# Fitting a Nanobody to an Acyl Carrier Protein

A surface that mixes oily side chains with charged ones poses a chemical problem: covering the first releases water favorably, while covering the second strips away water that must be replaced. The acyl carrier protein from Cyclobacteriaceae presents such a site, most of it helical. The binder is a 123-residue nanobody that approaches through its loops CDR1, CDR2 and CDR3.

Target sequence: MNNITAMRKAIGIFQSYGIPLTGKKKAANFYYDLRMDKIFVSGLIFELEYELKKELEDDKIARIQTPSELIDTLLKAS

Starting nanobody: EVQLVESGGGLVQPGGSLRLSCAASGFTFRKYAMSWVRQAPGKGLEWIGTILGRGEAAYNPSLKSLVTISRDNSKNTLYLQMNSLRAEDTATYYCAASLFFVAPLTGLDFDYWGQGTTVTVSS

Here is the predicted structure of the unmutated complex.
């Protein structure tokens, strides 16, 4: 899957969770700024992994705090 | 073929405890969000809670103090621990699976359902 197709899918999935990837929101902290419960963040991460055909390690998932970090991590994963 | 098979139901006295199991097969269990839903006789479906593949769980707030959901991904098994049972907890308890997280406010539209196990709380 190329990065353009991956990014298009990611935008749609973030939108379904109420997170537009434009402007300030892509740098917002999931927990403190967007006030999302951990289960919703965990569900978002899994849906992105599934649709992008990626698999993130648990320790990387634990460090992710923002949409930008999540996207960057997913695009680098094998 | 996907199968979800609940077990552990039966007759229990008020104040008692019960642990239900759901054995899963035919799909990659660790990737699926797993849920418990119950239906009392003549009533609608009531979501109990959901546990994600990595173990994060959410519960119906009205039941949170009475139930605990857990899963064992090595055994493809979902569990529901219920404590301090009352007559109003009499219901058929269903195991359900969805690939993505299904919030209780968006409906109970799961990919797979078990046939249910009946719990009767009675003297």
């Amino acid at each position: 899957m190329n990065n353009i197709t991956a990014m298009r899918k990611a935008i749609g999935i973030f939108q379904s969770y109420g997170i537009p990837l434009t402007g300030k929101k892509k740098a917002a902290n999931f927990y403190y700024d967007l006030r999302m419960d951990k289960i919703f963040v965990s569900g978002l991460i899994f849906e992105l992994e599934y649709e992008l055909k990626k698999e993130l390690e648990d320790d990387k998932i634990a460090r992710i705090q923002t949409p930008s970090e999540l996207i960057d991590t997913l695009l680098k994963a094998s | 073929e996907v199968q979800l098979v609940e077990s552990g139901g039966g007759l229990v006295q008020p104040g008692g405890s019960l642990r239900l199991s759901c054995a899963a097969s035919g799909f990659t269990f660790r990737k699926y969000a797993m849920s418990w839903v119950r239906q009392a006789p003549g009533k609608g479906l009531e979501w109990i809670g959901t546990i994600l593949g990595r173990g994060e769980a959410a519960y119906n707030p009205s039941l949170k103090s009475l139930v605990t959901i857990s899963r064992d991904n090595s055994k493809n098994t979902l569990y529901l621990q219920m404590n301090s049972l009352r007559a109003e907890d009499t219901a058929t308890y269903y195991c359900a699976a969805s690939l993505f997280f299904v919030a209780p406010l968006t409906g109970l539209d799961f990919d797979y359902w078990g046939q249910g196990t009946t719990v009767t709380v009675s003297s």

All structures and changes in binding here come from computation, not measurement. Numbering is sequential along each chain and follows no antibody scheme. Each mutant is made from, and compared with, the best nanobody so far, called the parent.

## 1. E56W + F100M

Binder Glu56 lies against target Lys38 and Ile39, forming a salt bridge with the lysine, while binder Phe100 rests on target Phe46, Glu47 and Tyr50. In the E56W + F100M mutant, the predicted interaction is greatly weakened, and the parent stays. No reliable complex emerges. Tryptophan may be too bulky, or methionine a poor substitute for the ring, but the effects cannot be separated.

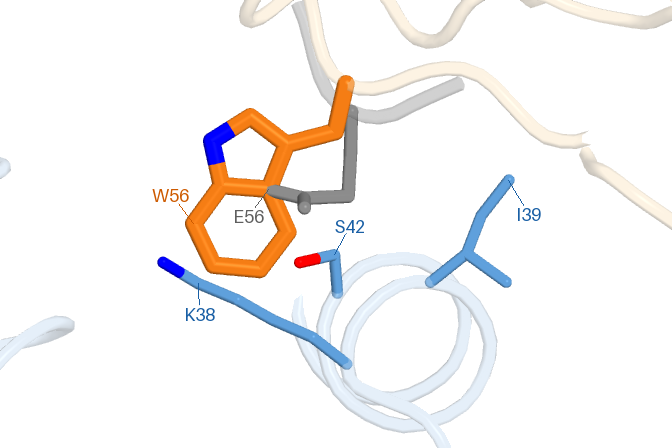
E56W is overlaid on the parent's pose, with the old side chain gray, the new one orange, and target Lys38, Ile39 and Ser42 blue. Throughout, dashed lines are the polar contacts of just the one model drawn; the text goes by what most predictions agree on, which may be fewer bonds.

## 2. K31E + L52I + R54D

Binder Lys31 touches target Phe46, and binder Leu52 meets target Ile39 and Ser42. Binder Arg54 forms salt bridges with target Glu49 and Asp58. Should K31E + L52I + R54D be made, recognition is expected to deteriorate sharply, so the parent is kept. The mutant cannot be placed with confidence. Bringing carboxylates toward an acidic surface is a plausible cause, although no mutation is isolated.

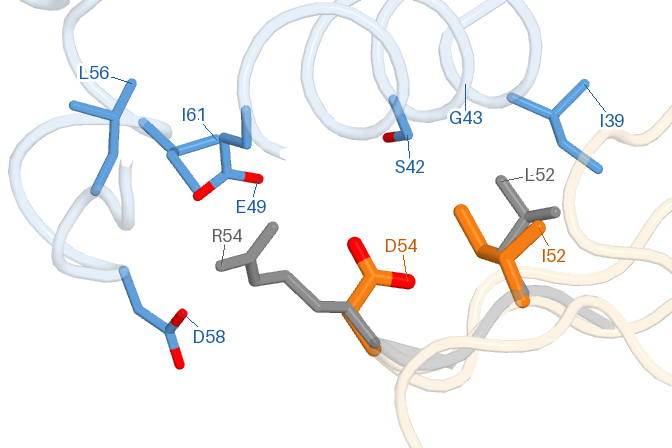
R54D and L52I are overlaid on the parent's pose near target Ile39, Ser42, Glu49 and Asp58.

## 3. E56A + L99S

E56A + L99S shortens binder Glu56, the partner of target Lys38, and binder Leu99, which lies on target Phe46 and Tyr50. This mutant is predicted to bind more strongly than the parent and replaces it.

Ala56 only grazes target Ile39 and Ser42, while Ser99 keeps the tyrosine contact. Binder Tyr32 gains a hydrogen bond to target Tyr50. Binder Ala33 and Leu52 settle onto target Phe46 as binder Lys31 and Phe100 ease off it, and Leu52 leaves target Ile39. Smaller side chains may let the loops seat better, outweighing the lost salt bridge, but neither mutation can be credited alone.

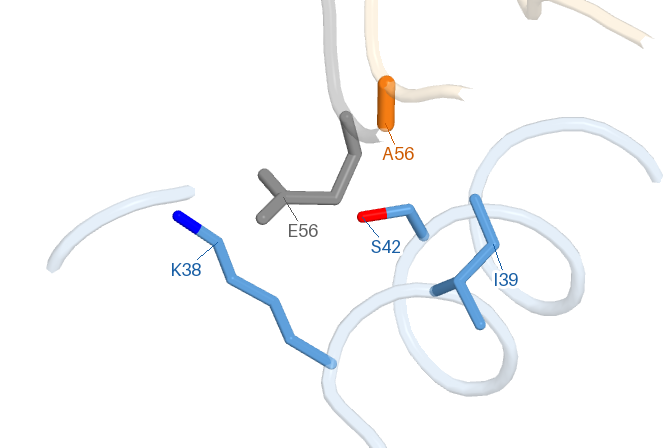
E56A is shown beside target Lys38, Ile39 and Ser42.

## 4. F101G

Binder Phe101, in CDR3, nestles among target Ile39, Phe40, Gly43 and Glu47, and its backbone hydrogen-bonds to that glutamate. F101G is a large predicted loss for binding and is dropped. No dependable pose remains. Glycine removes the ring and loosens the backbone, probably depriving the loop of a hydrophobic anchor.

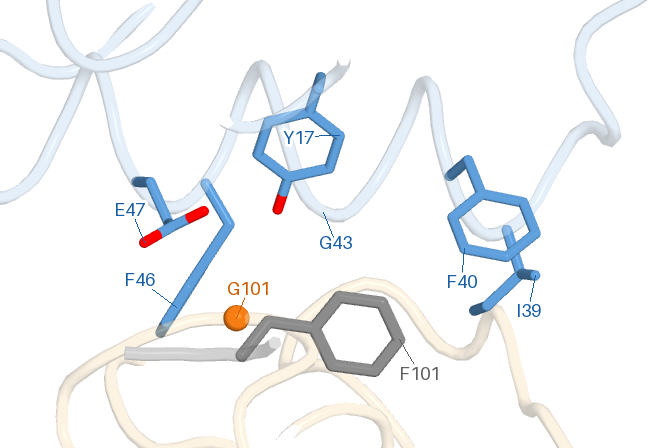
F101G is shown with target Ile39, Phe40, Gly43 and Glu47.

## 5. K31D + A56S

Binder Lys31 now only brushes target Phe46 and Tyr50, as binder Ala56 does target Ile39 and Ser42. Modelling K31D + A56S suggests much poorer binding, and the parent stands. The mutant has no trustworthy pose, which such light contacts do not explain. Charge reversal near an acidic target may matter, though the serine could also contribute.

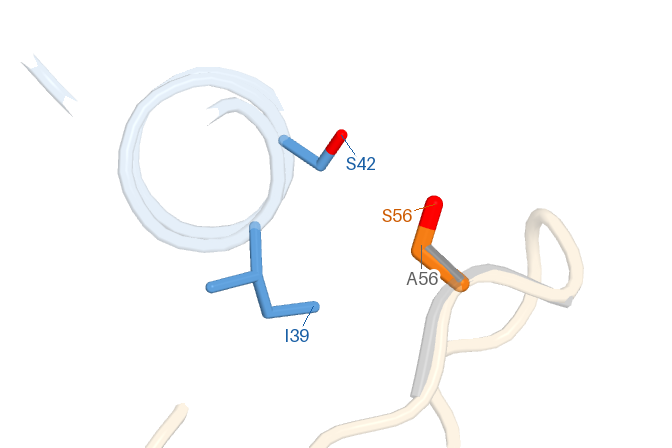
A56S is overlaid on the parent's pose beside target Ile39 and Ser42.

## 6. R30Q

Binder Arg30, in CDR1, forms a salt bridge with Glu55 in a target loop. In the R30Q mutant, the computed interaction is weakened, so arginine stays. Gln30 makes no lasting contact with the target. Glutamine is polar but shorter and neutral, which suggests that this position needs charge, reach or both.

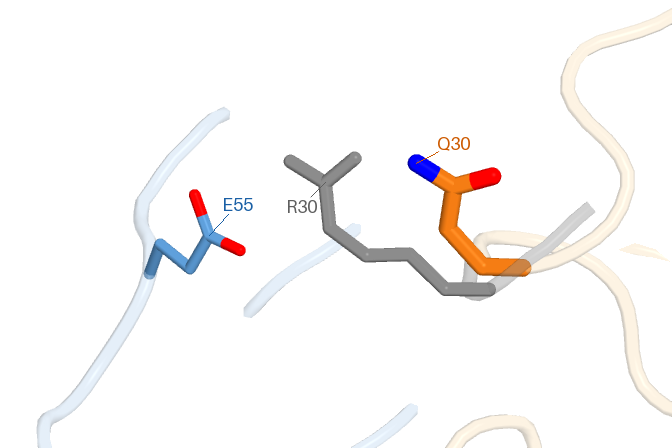
R30Q is shown opposite target Glu55.

## 7. S99P

Binder Ser99, in CDR3, sits against target Tyr50. Should S99P be made in this parent, recognition is predicted to deteriorate, and serine is retained.

Pro99 still meets the tyrosine, and binder Leu52 and Phe100 gain some packing. However, binder Tyr32 loses its hydrogen bond to target Tyr50, and binder Phe101 loses both its packing and its backbone hydrogen bond with target Glu47. Proline restricts the backbone and, with these neighbors, may hold the loop in a less suitable shape.

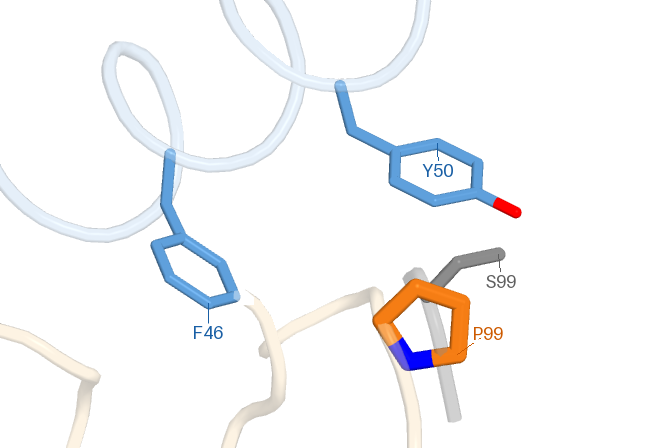
S99P is shown with target Phe46 and Tyr50.

## 8. R30H + A33Y + F100N

Binder Arg30 pairs with target Glu55, binder Ala33 rests on target Phe46, and binder Phe100 skims target Phe46, Glu47 and Glu51. The R30H + A33Y + F100N mutant is predicted to bind far more weakly than the parent and is set aside. Its placement is uncertain. Histidine, mostly neutral, probably gives up the salt bridge, and tyrosine may crowd the space alanine fits, but their shares are unknown.

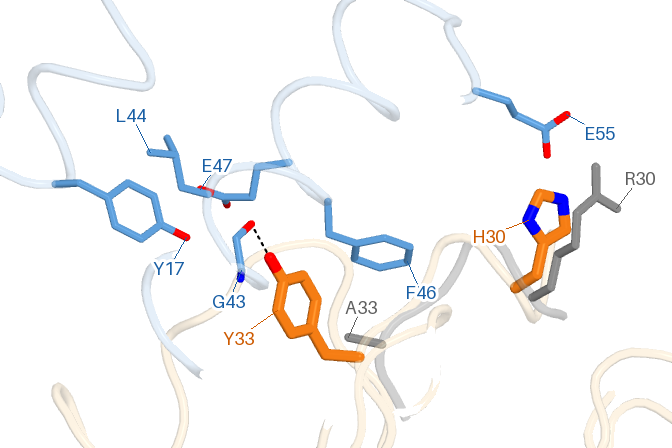
A33Y and R30H are shown with target Phe46, Glu47 and Glu55.

## 9. Y32E

Binder Tyr32, in CDR1, hydrogen-bonds to target Tyr50. Y32E is a severe loss for predicted binding, leaving the parent unchanged. No convincing complex forms in the model. A likely difficulty is that glutamate puts a strongly hydrated negative charge beside the aromatic rings of an already acidic site.

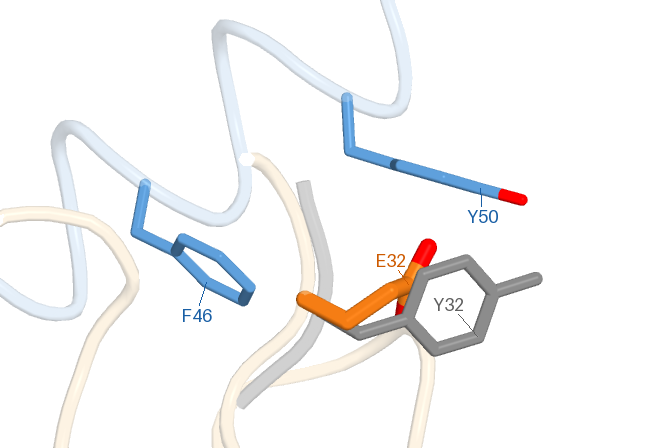
Y32E is overlaid on the parent's pose near target Phe46 and Tyr50.

## 10. S99T

S99T adds a methyl group to binder Ser99, which contacts target Tyr50. The calculation suggests better binding, and this mutant becomes the parent. Thr99 keeps the contact, while the hydrogen bond from binder Tyr32 to target Tyr50 disappears and so seems dispensable. The contacts do not explain the gain, though a small branched residue might fit more snugly or steady the loop.

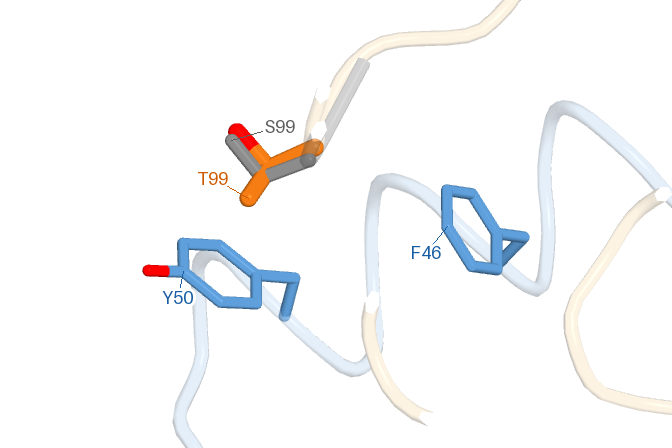
S99T is shown beside target Phe46 and Tyr50.

## 11. V102L

Binder Val102, in CDR3, lies against target Tyr17 and Phe40, with its backbone hydrogen-bonded to target Glu47. In the V102L mutant, the modelled interaction is weakened, and the parent is kept.

Leu102 holds both aromatic contacts and reaches target Ser16, but the backbone hydrogen bond is gone. Binder Phe101 gains target Tyr17, while binder Lys31 leaves target Tyr50. In this setting, the longer side chain may displace the loop enough to cost more than the extra packing returns.

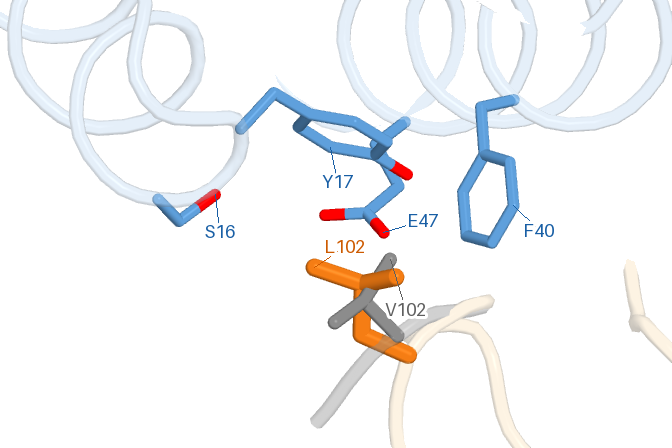
V102L is shown with target Ser16, Tyr17, Phe40 and Glu47.

## 12. Y32L + S98R + F101Y

Binder Tyr32 and Ser98 lightly touch target Phe46, whereas binder Phe101 is seated among target Ile39, Phe40, Gly43 and Glu47. With Y32L + S98R + F101Y, recognition is expected to deteriorate greatly, and none is carried forward. There is no reliable pose to inspect. A hydroxyl may be hard to bury at position 101, or arginine hard to fit at 98, but any of the mutations could be responsible.

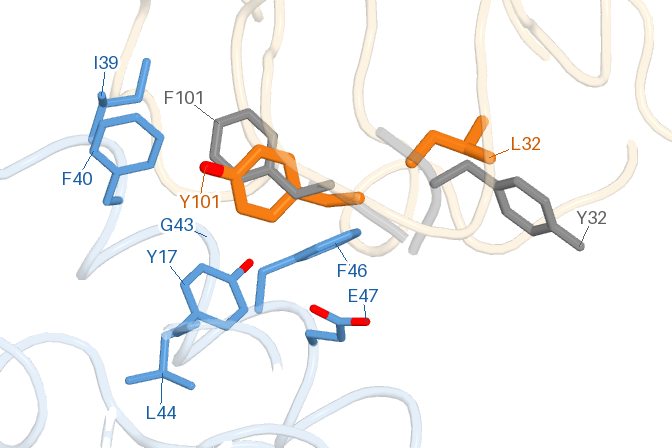
F101Y and Y32L are shown with target Ile39, Phe40, Gly43, Phe46 and Glu47.

## 13. K31L

Binder Lys31 lies along target Tyr50 in this parent. The K31L mutant is computed to bind more weakly, so lysine remains. Leu31 touches the same ring, and contacts alone do not account for the difference. Lysine may supply a longer-range attraction to the acidic site, consistent with the poor predictions for the mutants containing K31E and K31D.

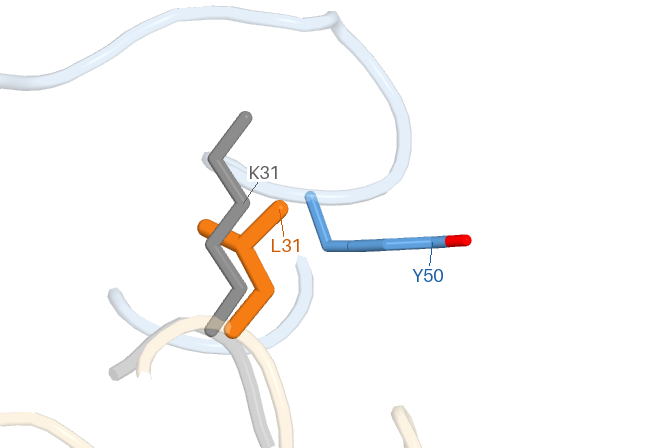
K31L is shown against target Tyr50.

## 14. R54F

Binder Arg54, in CDR2, bridges target Glu49 and Asp58, hydrogen-bonds to the backbone of target Leu56, and leans on target Ile61. R54F is a large predicted loss for binding and is discarded. The model finds no settled arrangement. A phenyl ring offers neither charge nor hydrogen-bond donors, so it probably leaves this cluster of oxygen atoms without a partner.

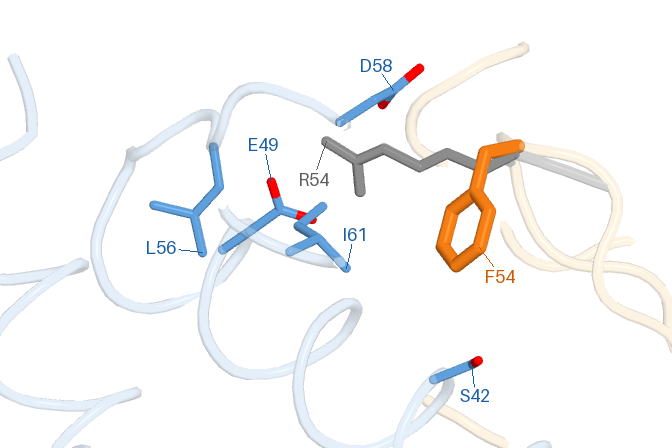
R54F is overlaid on the parent's pose among target Glu49, Leu56, Asp58 and Ile61.

## 15. F100R

Binder Phe100, in CDR3, now rests against target Glu47. Modelling F100R suggests better binding, making this the new parent.

Arg100 preserves that packing and adds salt bridges to target Glu47 and Glu51. Elsewhere, binder Leu52 gains target Gly43, binder Phe101 gains target Tyr17, and binder Ala58 leaves target Ile39. Charge complementarity is the likely reason for the gain: the glutamates lie about a helical turn apart, where a long cationic side chain can reach both.

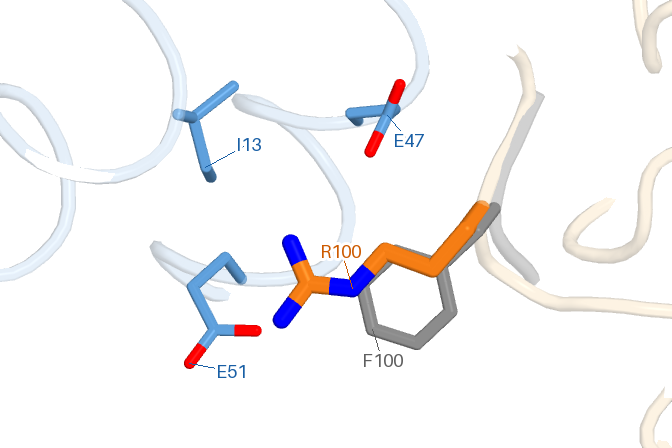
F100R is shown with target Ile13, Glu47 and Glu51.

## 16. L52W + G53Y + A56Y

Binder Leu52 fits against target Ser42, Gly43 and Phe46. Nearby, binder Gly53 just reaches target Phe46, and binder Ala56 grazes target Ile39 and Ser42. In the L52W + G53Y + A56Y mutant, the predicted interaction is drastically weakened, and the parent stays. No credible pose results. Together, these aromatic side chains probably overfill the space between CDR2 and the target helix.

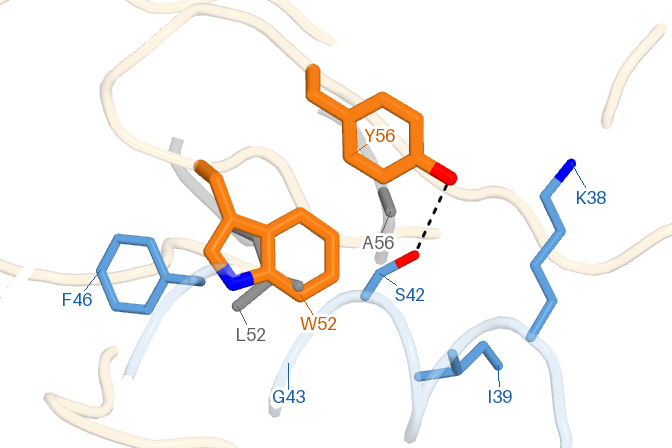
L52W and A56Y are shown with target Lys38, Ile39, Ser42, Gly43 and Phe46.

## 17. L52R

Here binder Leu52, which covers target Ser42, Gly43 and Phe46, changes alone. Should L52R be made, recognition is predicted to deteriorate badly, so leucine is kept. The mutant lacks a well-defined pose. This patch is uncharged, and arginine would probably be buried without a partner or crowd the helix. An acidic site need not welcome positive charge everywhere.

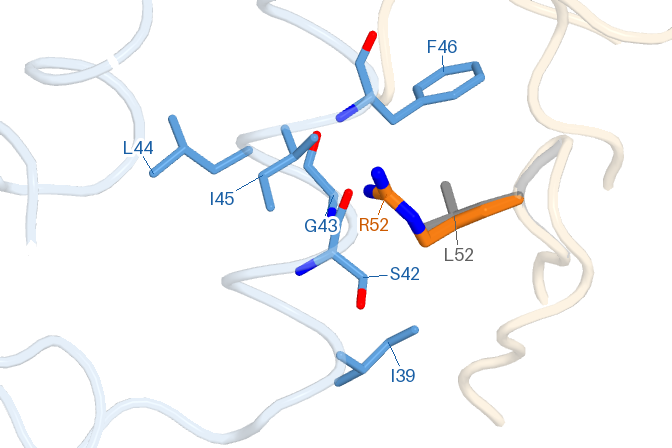
L52R is overlaid on the parent's pose near target Ser42, Gly43 and Phe46.

## 18. A33V + A56Y + T99Y

Binder Ala33 contacts target Phe46, binder Ala56 skims target Ile39 and Ser42, and binder Thr99 meets target Tyr50. The A33V + A56Y + T99Y mutant is expected to bind far more weakly than the parent and is not retained.

Val33 and Tyr99 keep their partners, and Tyr56 lies against target Lys38 and Ser42. However, binder Leu52 trades target Phe46 for Ile39, binder Lys31 leaves target Tyr50, and binder Arg100 loses its packing against target Glu47. The combined bulk may push neighboring residues out of position.

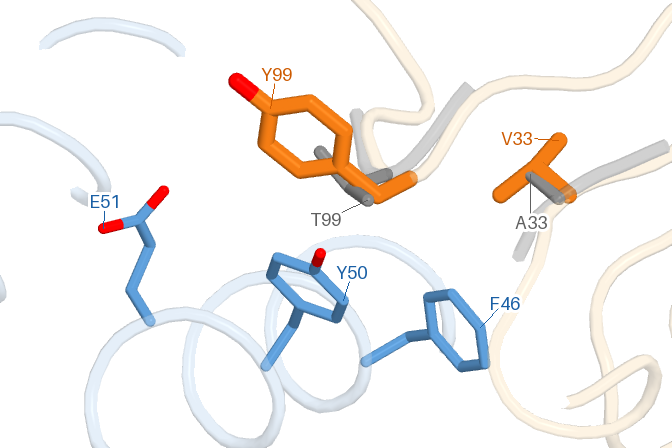
T99Y and A33V are shown with target Phe46, Tyr50 and Glu51.

## 19. T99P + V102L + F110Y

Binder Thr99 touches target Tyr50, and binder Val102 meets target Tyr17 and Phe40 while its backbone bonds to target Glu47. Binder Phe110, also in CDR3, has no persistent target contact. T99P + V102L + F110Y is a predicted gain for binding, and all three are adopted.

Pro99 and Leu102 preserve their predecessors' contacts, Tyr110 makes no steady one, and binder Phe101 loses target Tyr17. Proline and leucine each fared worse when introduced singly into earlier parents, each time with the loss of a backbone hydrogen bond to target Glu47. Here those bonds survive. The altered loop, which now also carries Arg100, may accommodate them better, but the contacts neither explain the gain nor assign it to one mutation.

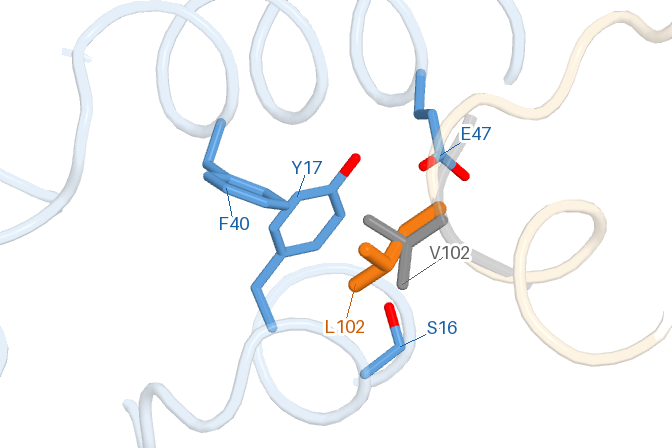
V102L is shown beside target Ser16, Tyr17, Phe40 and Glu47.

## The resulting design and what the target favors

Mutant 19 is the best design overall and is predicted to bind far better than the start, with a confidently modelled interface. It differs from the start by E56A + L99P + F100R + V102L + F110Y.

Final nanobody: EVQLVESGGGLVQPGGSLRLSCAASGFTFRKYAMSWVRQAPGKGLEWIGTILGRGAAAYNPSLKSLVTISRDNSKNTLYLQMNSLRAEDTATYYCAASPRFLAPLTGLDYDYWGQGTTVTVSS

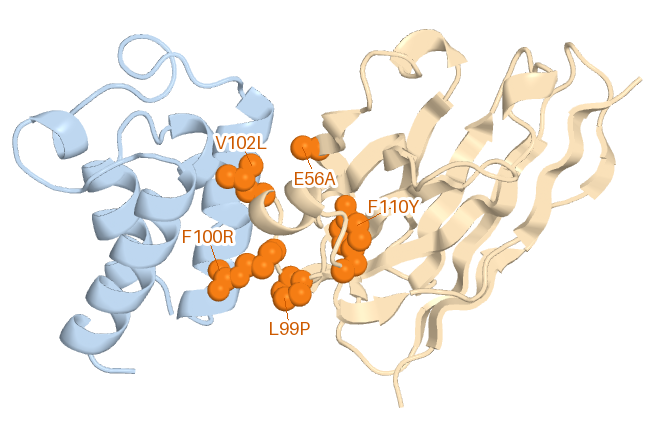
The whole final complex is shown with the target pale blue, the binder pale orange, and side chains that differ from the start as orange spheres.

The predictions favor a hydrophobic center. Binder Phe101 supplies a ring against target Ile39, Phe40 and Gly43, and an aliphatic residue at binder position 102 covers target Tyr17 and Phe40. Binder Leu52 and the small Ala33 meet target Phe46. A compact residue at binder position 99 suits target Tyr50. The choices at 99 and 102 depend on the surrounding loop, and appear to work best when the backbone at 101 and 102 stays bonded to target Glu47.

Around this center, the predictions favor positive charge placed opposite carboxylates: binder Arg30 with target Glu55, binder Arg54 with target Glu49 and Asp58, and binder Arg100 with target Glu47 and Glu51. Lysine is preferred at binder position 31, beside target Tyr50.

They disfavor acidic replacements in the binder's CDR1, removal of Arg30, Arg54 or the Phe101 ring, and arginine at the nonpolar position 52. Combinations that add bulk at binder positions 33, 52, 53, 56 and 99 also fare poorly, although the individual costs remain unresolved.